Researcher: The target is a bacterial toxin of the RelE/ParE family, from a type II toxin-antitoxin system. The binder is an antibody Fv, numbered sequentially along each chain.

Target: MTENTRPIGWVRAARKALAAFPPVVQDRINSALTIAAEGSKADIAKPLTGLGPRVMQVAVRYRTDTYRAVYTTEFKEELWVLHAFKKKSKKGVRTPRLEVELLRARLGHLRLELRK

Starting design: VH: QVQLVQSGAEVKKPGSSVKVSCKASGGTLRGYFIGWVRQAPGQGLEWVGSVLPLYGVTNYARKFQGRVTITADKSSNIAYMELTSLRFEDTAVYYCARDKNQYIYVDGKFISQTFDVWGQGTTVTVSS VL: QSALTQPPSASGSPGQSVTISCTGTYNDDDGDVYFSWYQQHAGKVPKLMIFEVRRRPSGVPDRFSGSKSGNTASLTVSGLQAEDEADYYCSSTDVDSASLVFGGGTKLTVL

Predicted structure:
Amino acid sequence: MTENTRPIGWVRAARKALAAFPPVVQDRINSALTIAAEGSKADIAKPLTGLGPRVMQVAVRYRTDTYRAVYTTEFKEELWVLHAFKKKSKKGVRTPRLEVELLRARLGHLRLELRK
Amino acid sequence: QVQLVQSGAEVKKPGSSVKVSCKASGGTLRGYFIGWVRQAPGQGLEWVGSVLPLYGVTNYARKFQGRVTITADKSSNIAYMELTSLRFEDTAVYYCARDKNQYIYVDGKFISQTFDVWGQGTTVTVSS
Amino acid sequence: QSALTQPPSASGSPGQSVTISCTGTYNDDDGDVYFSWYQQHAGKVPKLMIFEVRRRPSGVPDRFSGSKSGNTASLTVSGLQAEDEADYYCSSTDVDSASLVFGGGTKLTVL
Repeated sequence: MTENTRPIGWVRAARKALAAFPPVVQDRINSALTIAAEGSKADIAKPLTGLGPRVMQVAVRYRTDTYRAVYTTEFKEELWVLHAFKKKSKKGVRTPRLEVELLRARLGHLRLELRK
Repeated sequence: QVQLVQSGAEVKKPGSSVKVSCKASGGTLRGYFIGWVRQAPGQGLEWVGSVLPLYGVTNYARKFQGRVTITADKSSNIAYMELTSLRFEDTAVYYCARDKNQYIYVDGKFISQTFDVWGQGTTVTVSS
Repeated sequence: QSALTQPPSASGSPGQSVTISCTGTYNDDDGDVYFSWYQQHAGKVPKLMIFEVRRRPSGVPDRFSGSKSGNTASLTVSGLQAEDEADYYCSSTDVDSASLVFGGGTKLTVL
């Protein structure tokens, strides 16, 4: 049987941010990433507007906060996790501009690095 | 299921070299770190080095730097470990192993963390 | 590069719980250093039991659990069974040197 799961690459800062989330949040995000690595999409994952259709955001609400992880499927052979961050739930649902700018920078850097 | 099958046992003289192969079936080596771990008789596990074939990245344990070369042929799904200037202390079982499906990237470095699938091991005996 | 220190042996009777420690000297200021645990029966290849400190691969019984406090990881085997008798190795990765390290191993004896 041929394996159908892509490996997951982590920008270290994203991995570090995830490790600081509550364990139940980590488990939910990891479950969504497993589904994505298998070629599907978790119900809590949605495209992130402004960064193309391949950039996806997973959002998990827990107590008064929303925790987010952002991954891309643009690379054929692996899934890449670019960023993870916490946002207060009452601040609305949109990703703050600073996080989008960070994502754009990390994605651009990764594209250059992986083309070598 | 992914399986890793290694080349057969080797008997070598001190000062010579050995090259061990590790072929994957039922899955790919291309996007995964492939590590080499050795175990001397009665001793613990010792990491030798790893390769990420997709990006041509190699990481070597400091102890083996300069004596080991780890390569992979992405098209044939085979990884290799070559150890040179063999000593009696290099007598061990050499395992290849595929990293579980995650790795970390930072500052131009790719980092393996965990070995999920293991080959059967290759006994290398260094004797005169 | 840091060594990982494990006790050389541990023991318990069937049904009891045993905890094996693994202490490193690596820097965990960032909180992203992960430990893995491997089981090796005599004459067999190693088997991954725990990854990312506390996660179990599919097929590993939930009586195997992992945790971390500071730079010490712990593997707890509850409901100890005869087949749990094996050598156990922890591992972690030093991100700065891109090096993977194993502990010296712990021989678990089931009395």

Where does it sit?

Modeller: It covers the target's I8–V11 strand, the helical stretch from R12 to N30, and a patch around E77, E78, W80 and E113. All structures and outcomes here are predicted, not measured. Each mutant is compared with the reference, the best design so far.

Researcher: What does light-chain V95F do?

Modeller: It is predicted to strengthen binding and becomes the reference. Both side chains at this CDR-L3 position pack against the target's R12, but a ring probably offers arginine a broader surface.

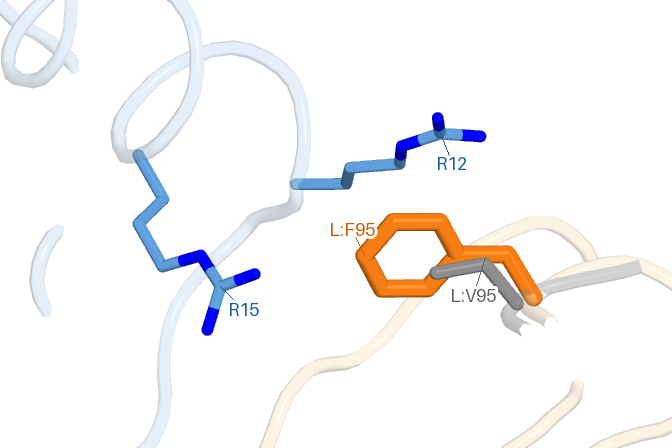
Light-chain V95F beside target R12 and R15, with the old side chain gray, the new one orange and target residues blue. These views use one predicted model apiece and draw its polar contacts as dashes; the discussion ignores those that don't recur across predictions.

Researcher: And heavy-chain F110W with light-chain D32Y?

Modeller: That mutant is a far poorer predicted binder. Heavy-chain W110 keeps the packing on target W80 and L114. In CDR-L1, tyrosine gives up aspartate's salt bridge to R12 and its contact with K16, although light-chain D28 now pairs with R12. The lost charge may matter, but the substitutions aren't tested separately.

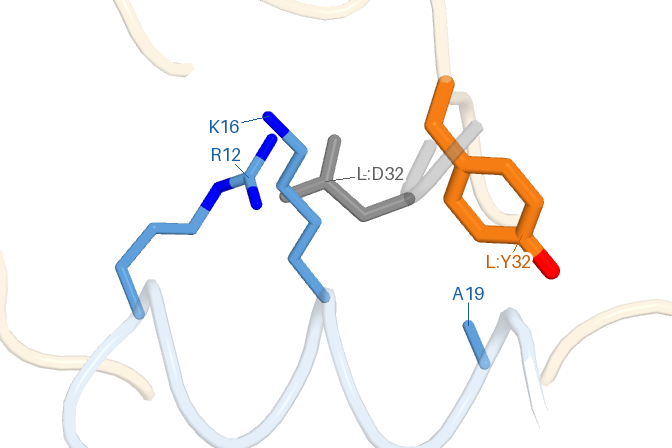
Light-chain D32Y with target R12, K16 and A19.

Researcher: What about heavy-chain V106D, in CDR-H3?

Modeller: Predicted binding is essentially unchanged, so the reference stays. Aspartate still lies against target R12 and adds a salt bridge. Perhaps the cost of shedding water offsets that attraction.

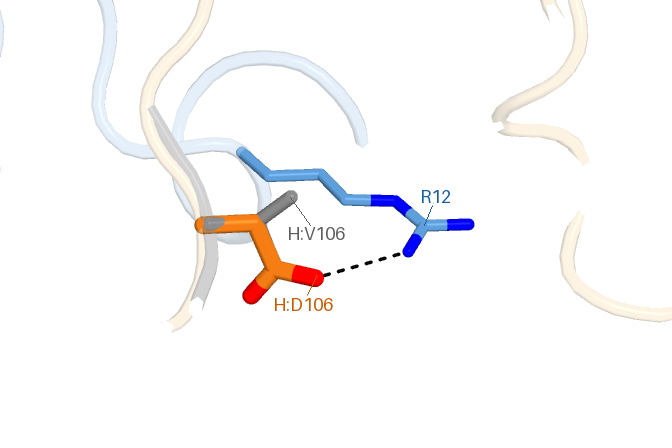
Heavy-chain V106D with target R12.

Researcher: How does heavy-chain I104V fare with light-chain R55G?

Modeller: The pair is computed to be unfavorable. The smaller valine still touches target R12 and R15, while glycine in CDR-L2 loses the contact with N30. Either trimmed side chain could be responsible.

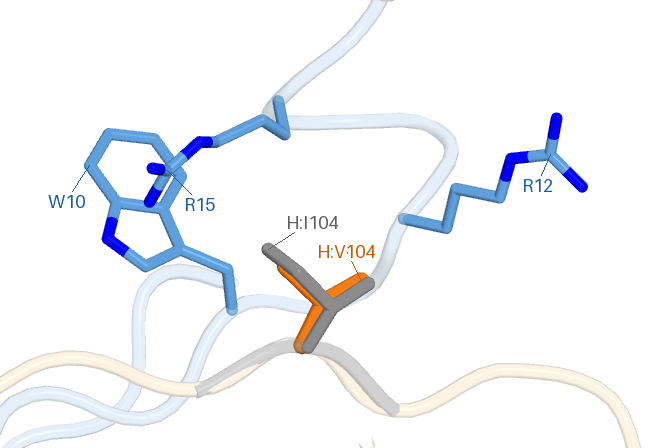
Heavy-chain I104V with target W10, R12 and R15.

Researcher: Heavy-chain Q113G?

Modeller: It is predicted to weaken binding sharply. This CDR-H3 glutamine's hydrogen bond to target R15 disappears, and the salt bridges from light-chain D30 to K16 and D32 to R12 go too. Despite some new contacts elsewhere, glutamine seems to help hold both chains against the basic helix.

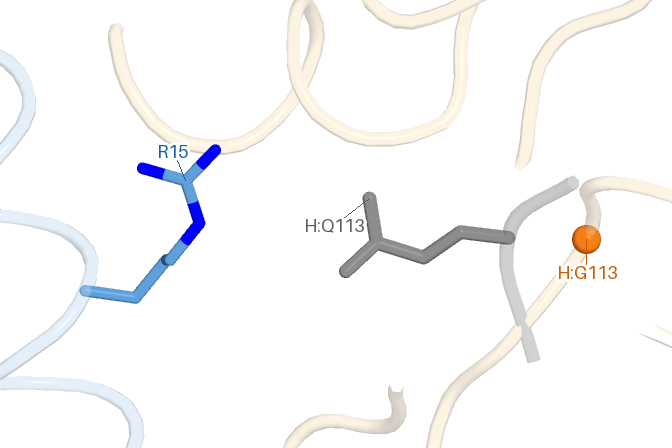
Heavy-chain Q113G with target R15.

Researcher: What happens with heavy-chain Y105W?

Modeller: It makes a poorer predicted binder. Tryptophan preserves CDR-H3's backbone hydrogen bonds to target W10 and R12 and adds packing on V11 and L110. However, tyrosine's hydrogen bonds to H109 and E113 are lost, suggesting its hydroxyl is worth more than extra bulk.

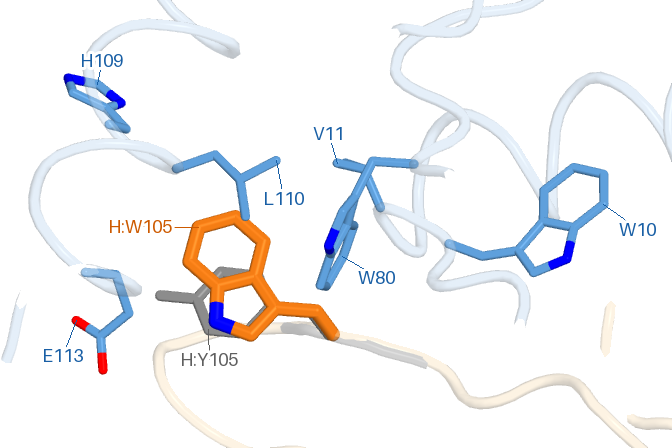
Heavy-chain Y105W with target W10, V11, W80, H109, L110 and E113.

Researcher: And Y55H with K100F, both in the heavy chain?

Modeller: Together they are computed to be favorable, and both carry forward into the new reference. Histidine in CDR-H2 retains the hydrogen bond to target E78 but drops tyrosine's packing on E78 and L114. Position 100 has no stable target contact before or after. Nearby, heavy-chain N101 gains a hydrogen bond to the R6 backbone, and it and Y103 settle against P7, while heavy-chain Y32 lets go of T5 and P7. CDR-H3 may be better seated, but neither substitution can take the credit alone.

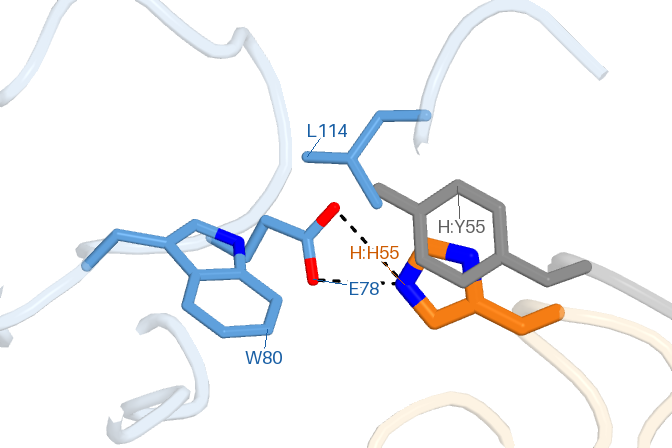
Heavy-chain Y55H with target E78, W80 and L114.

Researcher: What about light-chain Y34L?

Modeller: It is computed to be roughly neutral and isn't kept. Tyrosine in CDR-L1 rests on target R15 and A19, whereas leucine only grazes R15. That packing apparently contributes little.

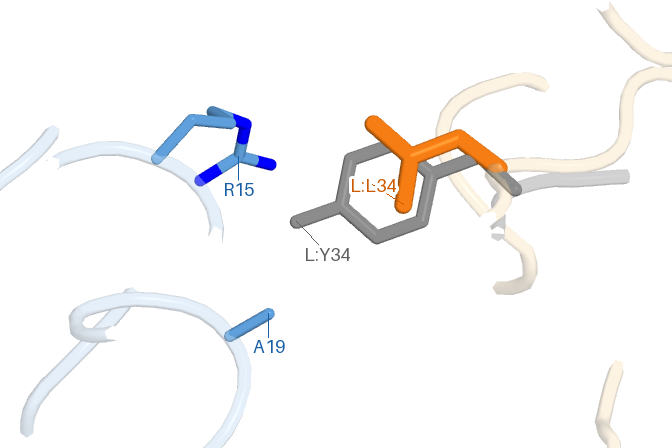
Light-chain Y34L with target R15 and A19.

Researcher: Heavy-chain H55F together with light-chain F95L?

Modeller: Predicted binding weakens greatly. Heavy-chain F55 reaches target L114 but cannot hydrogen-bond to E78, and heavy-chain Y103 loses its own bond to that glutamate. Light-chain L95 still meets R12, without a ring. Both the polar and the aromatic losses are plausible causes.

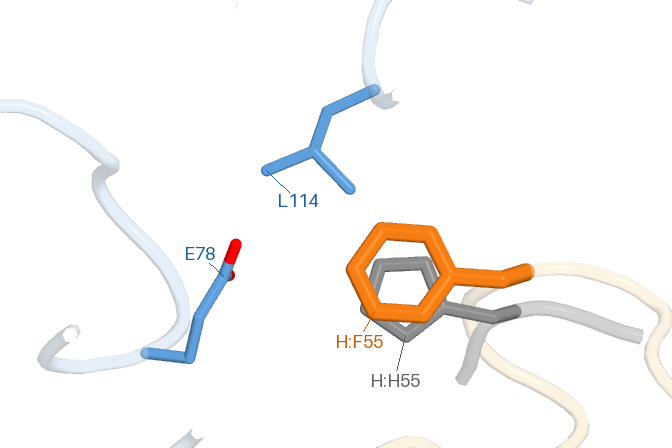
Heavy-chain H55F with target E78 and L114.

Researcher: How about heavy-chain T28N and Y105H?

Modeller: This mutant is a poorer predicted binder. In CDR-H1, only a glancing contact with target E3 goes. Histidine at 105 keeps the backbone bonds and the packing on W80 and E113, but makes no hydrogen bond to H109 or E113. It is polar, yet probably too short.

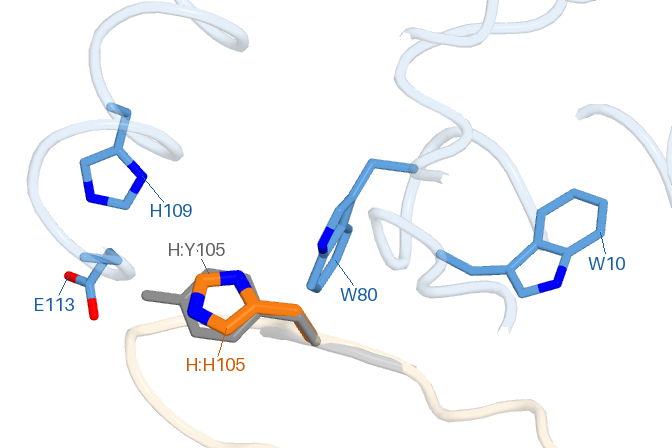
Heavy-chain Y105H with target W10, W80, H109 and E113.

Researcher: Heavy-chain R98Q with light-chain R55Y?

Modeller: The combination is computed to be unfavorable. Heavy-chain 98 has no lasting target contact in the reference or the mutant, and light-chain Y55 trades a faint touch on N30 for a hydrogen bond to D27. The contacts don't explain this result.

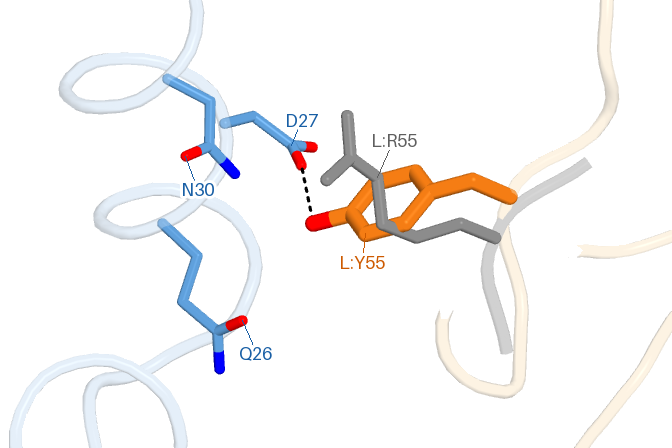
Light-chain R55Y with target Q26, D27 and N30.

Researcher: What does heavy-chain Y103V do?

Modeller: It is predicted to weaken binding substantially. The backbone still pairs with target I8 and W10, but the packing on P7, G9 and W80 vanishes, along with the hydrogen bond to E78. Heavy-chain N101 also releases R6. Glycine leaves room on a strand's face, which a ring can likely fill better than valine.

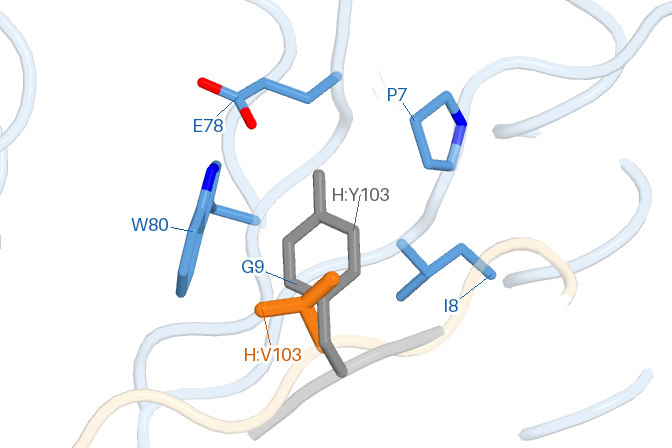
Heavy-chain Y103V with target P7, I8, G9, E78 and W80.

Researcher: And heavy-chain N101V with light-chain Y34N?

Modeller: The result is a much poorer predicted binder. Valine loses the hydrogen bonds to the target's R6 and I8 backbone and the packing on P7. Light-chain N34 leaves R15 and A19. Since Y34L gives up most of that packing harmlessly, N101V is the likelier cause, though it isn't isolated.

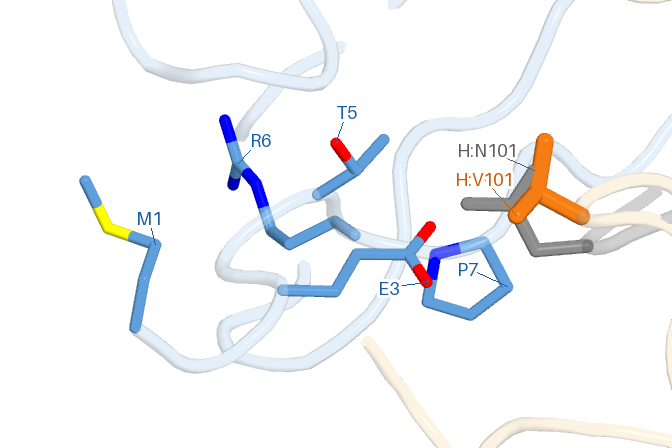
Heavy-chain N101V with target M1, E3, T5, R6 and P7.

Researcher: Heavy-chain H55I with light-chain Y34W?

Modeller: They are computed to be strongly unfavorable. Like phenylalanine, isoleucine contacts target L114, and the hydrogen bonds to E78 from heavy-chain 55 and Y103 both disappear. Light-chain W34 keeps R15 but loses A19, while light-chain R55 comes close to the like-charged R15. The repeat suggests E78 wants a donor at heavy-chain 55, though repulsion may contribute here.

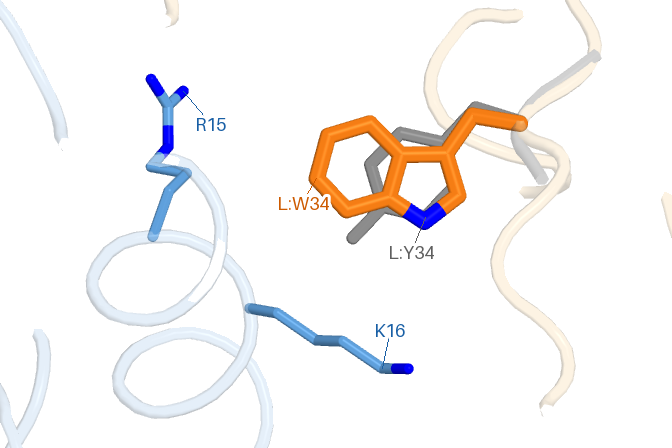
Light-chain Y34W with target R15 and K16, the old binder overlaid on the new pose.

Researcher: What about heavy-chain I104L and Y105F?

Modeller: The pair is predicted to weaken binding markedly. Leucine keeps target R12 and R15 and adds W10. Phenylalanine packs much as tyrosine does but lacks the hydroxyl that bonds to H109 and E113. That fits the other substitutions at 105, although leucine may share the blame.

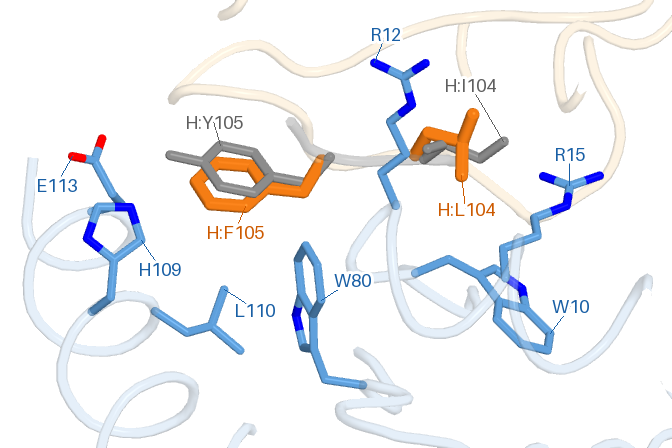
Heavy-chain Y105F and I104L with target W10, R12, R15, W80, H109, L110 and E113.

Researcher: And heavy-chain G26Y?

Modeller: It makes no appreciable difference to predicted binding and isn't kept. Neither residue at this CDR-H1 position maintains a target contact, so the ring presumably has nothing to grip.

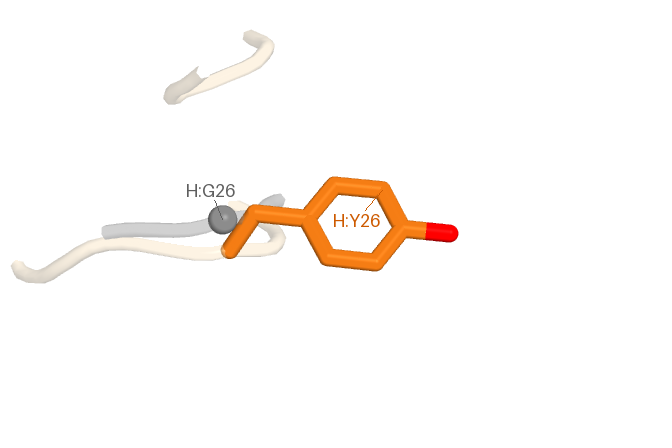
Heavy-chain G26Y, with no target residue near enough to draw.

Researcher: Which design is best overall?

Modeller: The one carrying light-chain V95F and heavy-chain Y55H and K100F. It is a far better predicted binder than the start, with a confidently modelled interface.

Final design: VH: QVQLVQSGAEVKKPGSSVKVSCKASGGTLRGYFIGWVRQAPGQGLEWVGSVLPLHGVTNYARKFQGRVTITADKSSNIAYMELTSLRFEDTAVYYCARDFNQYIYVDGKFISQTFDVWGQGTTVTVSS VL: QSALTQPPSASGSPGQSVTISCTGTYNDDDGDVYFSWYQQHAGKVPKLMIFEVRRRPSGVPDRFSGSKSGNTASLTVSGLQAEDEADYYCSSTDFDSASLVFGGGTKLTVL

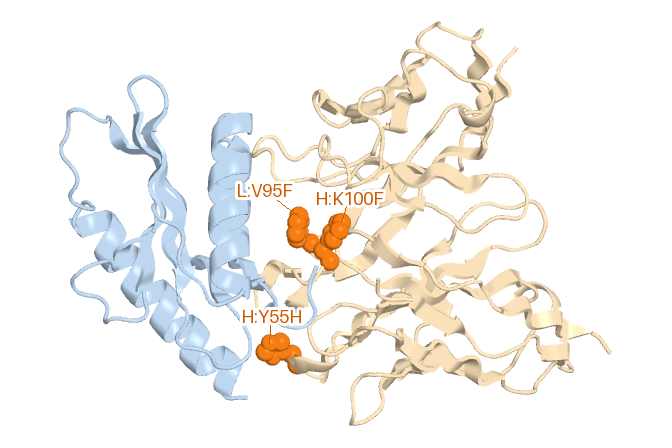
The final complex, with the target pale blue, the binder pale orange and side chains that differ from the start as orange spheres.

Researcher: So what does this target want?

Modeller: The predictions favor a CDR-H3 that pairs backbone to backbone with the target's I8–R12 stretch. In the heavy chain, they favor tyrosine at 103 to cover P7, G9 and W80, tyrosine at 105 to bond with H109 and E113, and glutamine at 113 for R15. Less directly, they support asparagine at 101 and a donor such as histidine at 55, facing E78.

In the light chain, they favor phenylalanine at 95 against R12, and the best design keeps D30, D32 and E52 opposite the target's K16, R12 and R15. They argue against shrinking heavy-chain Y103 or Q113, or trading hydrogen bonds to E78, H109 and E113 for hydrophobic bulk. An added salt bridge or a ring out of the target's reach brings no predicted gain in the cases tried.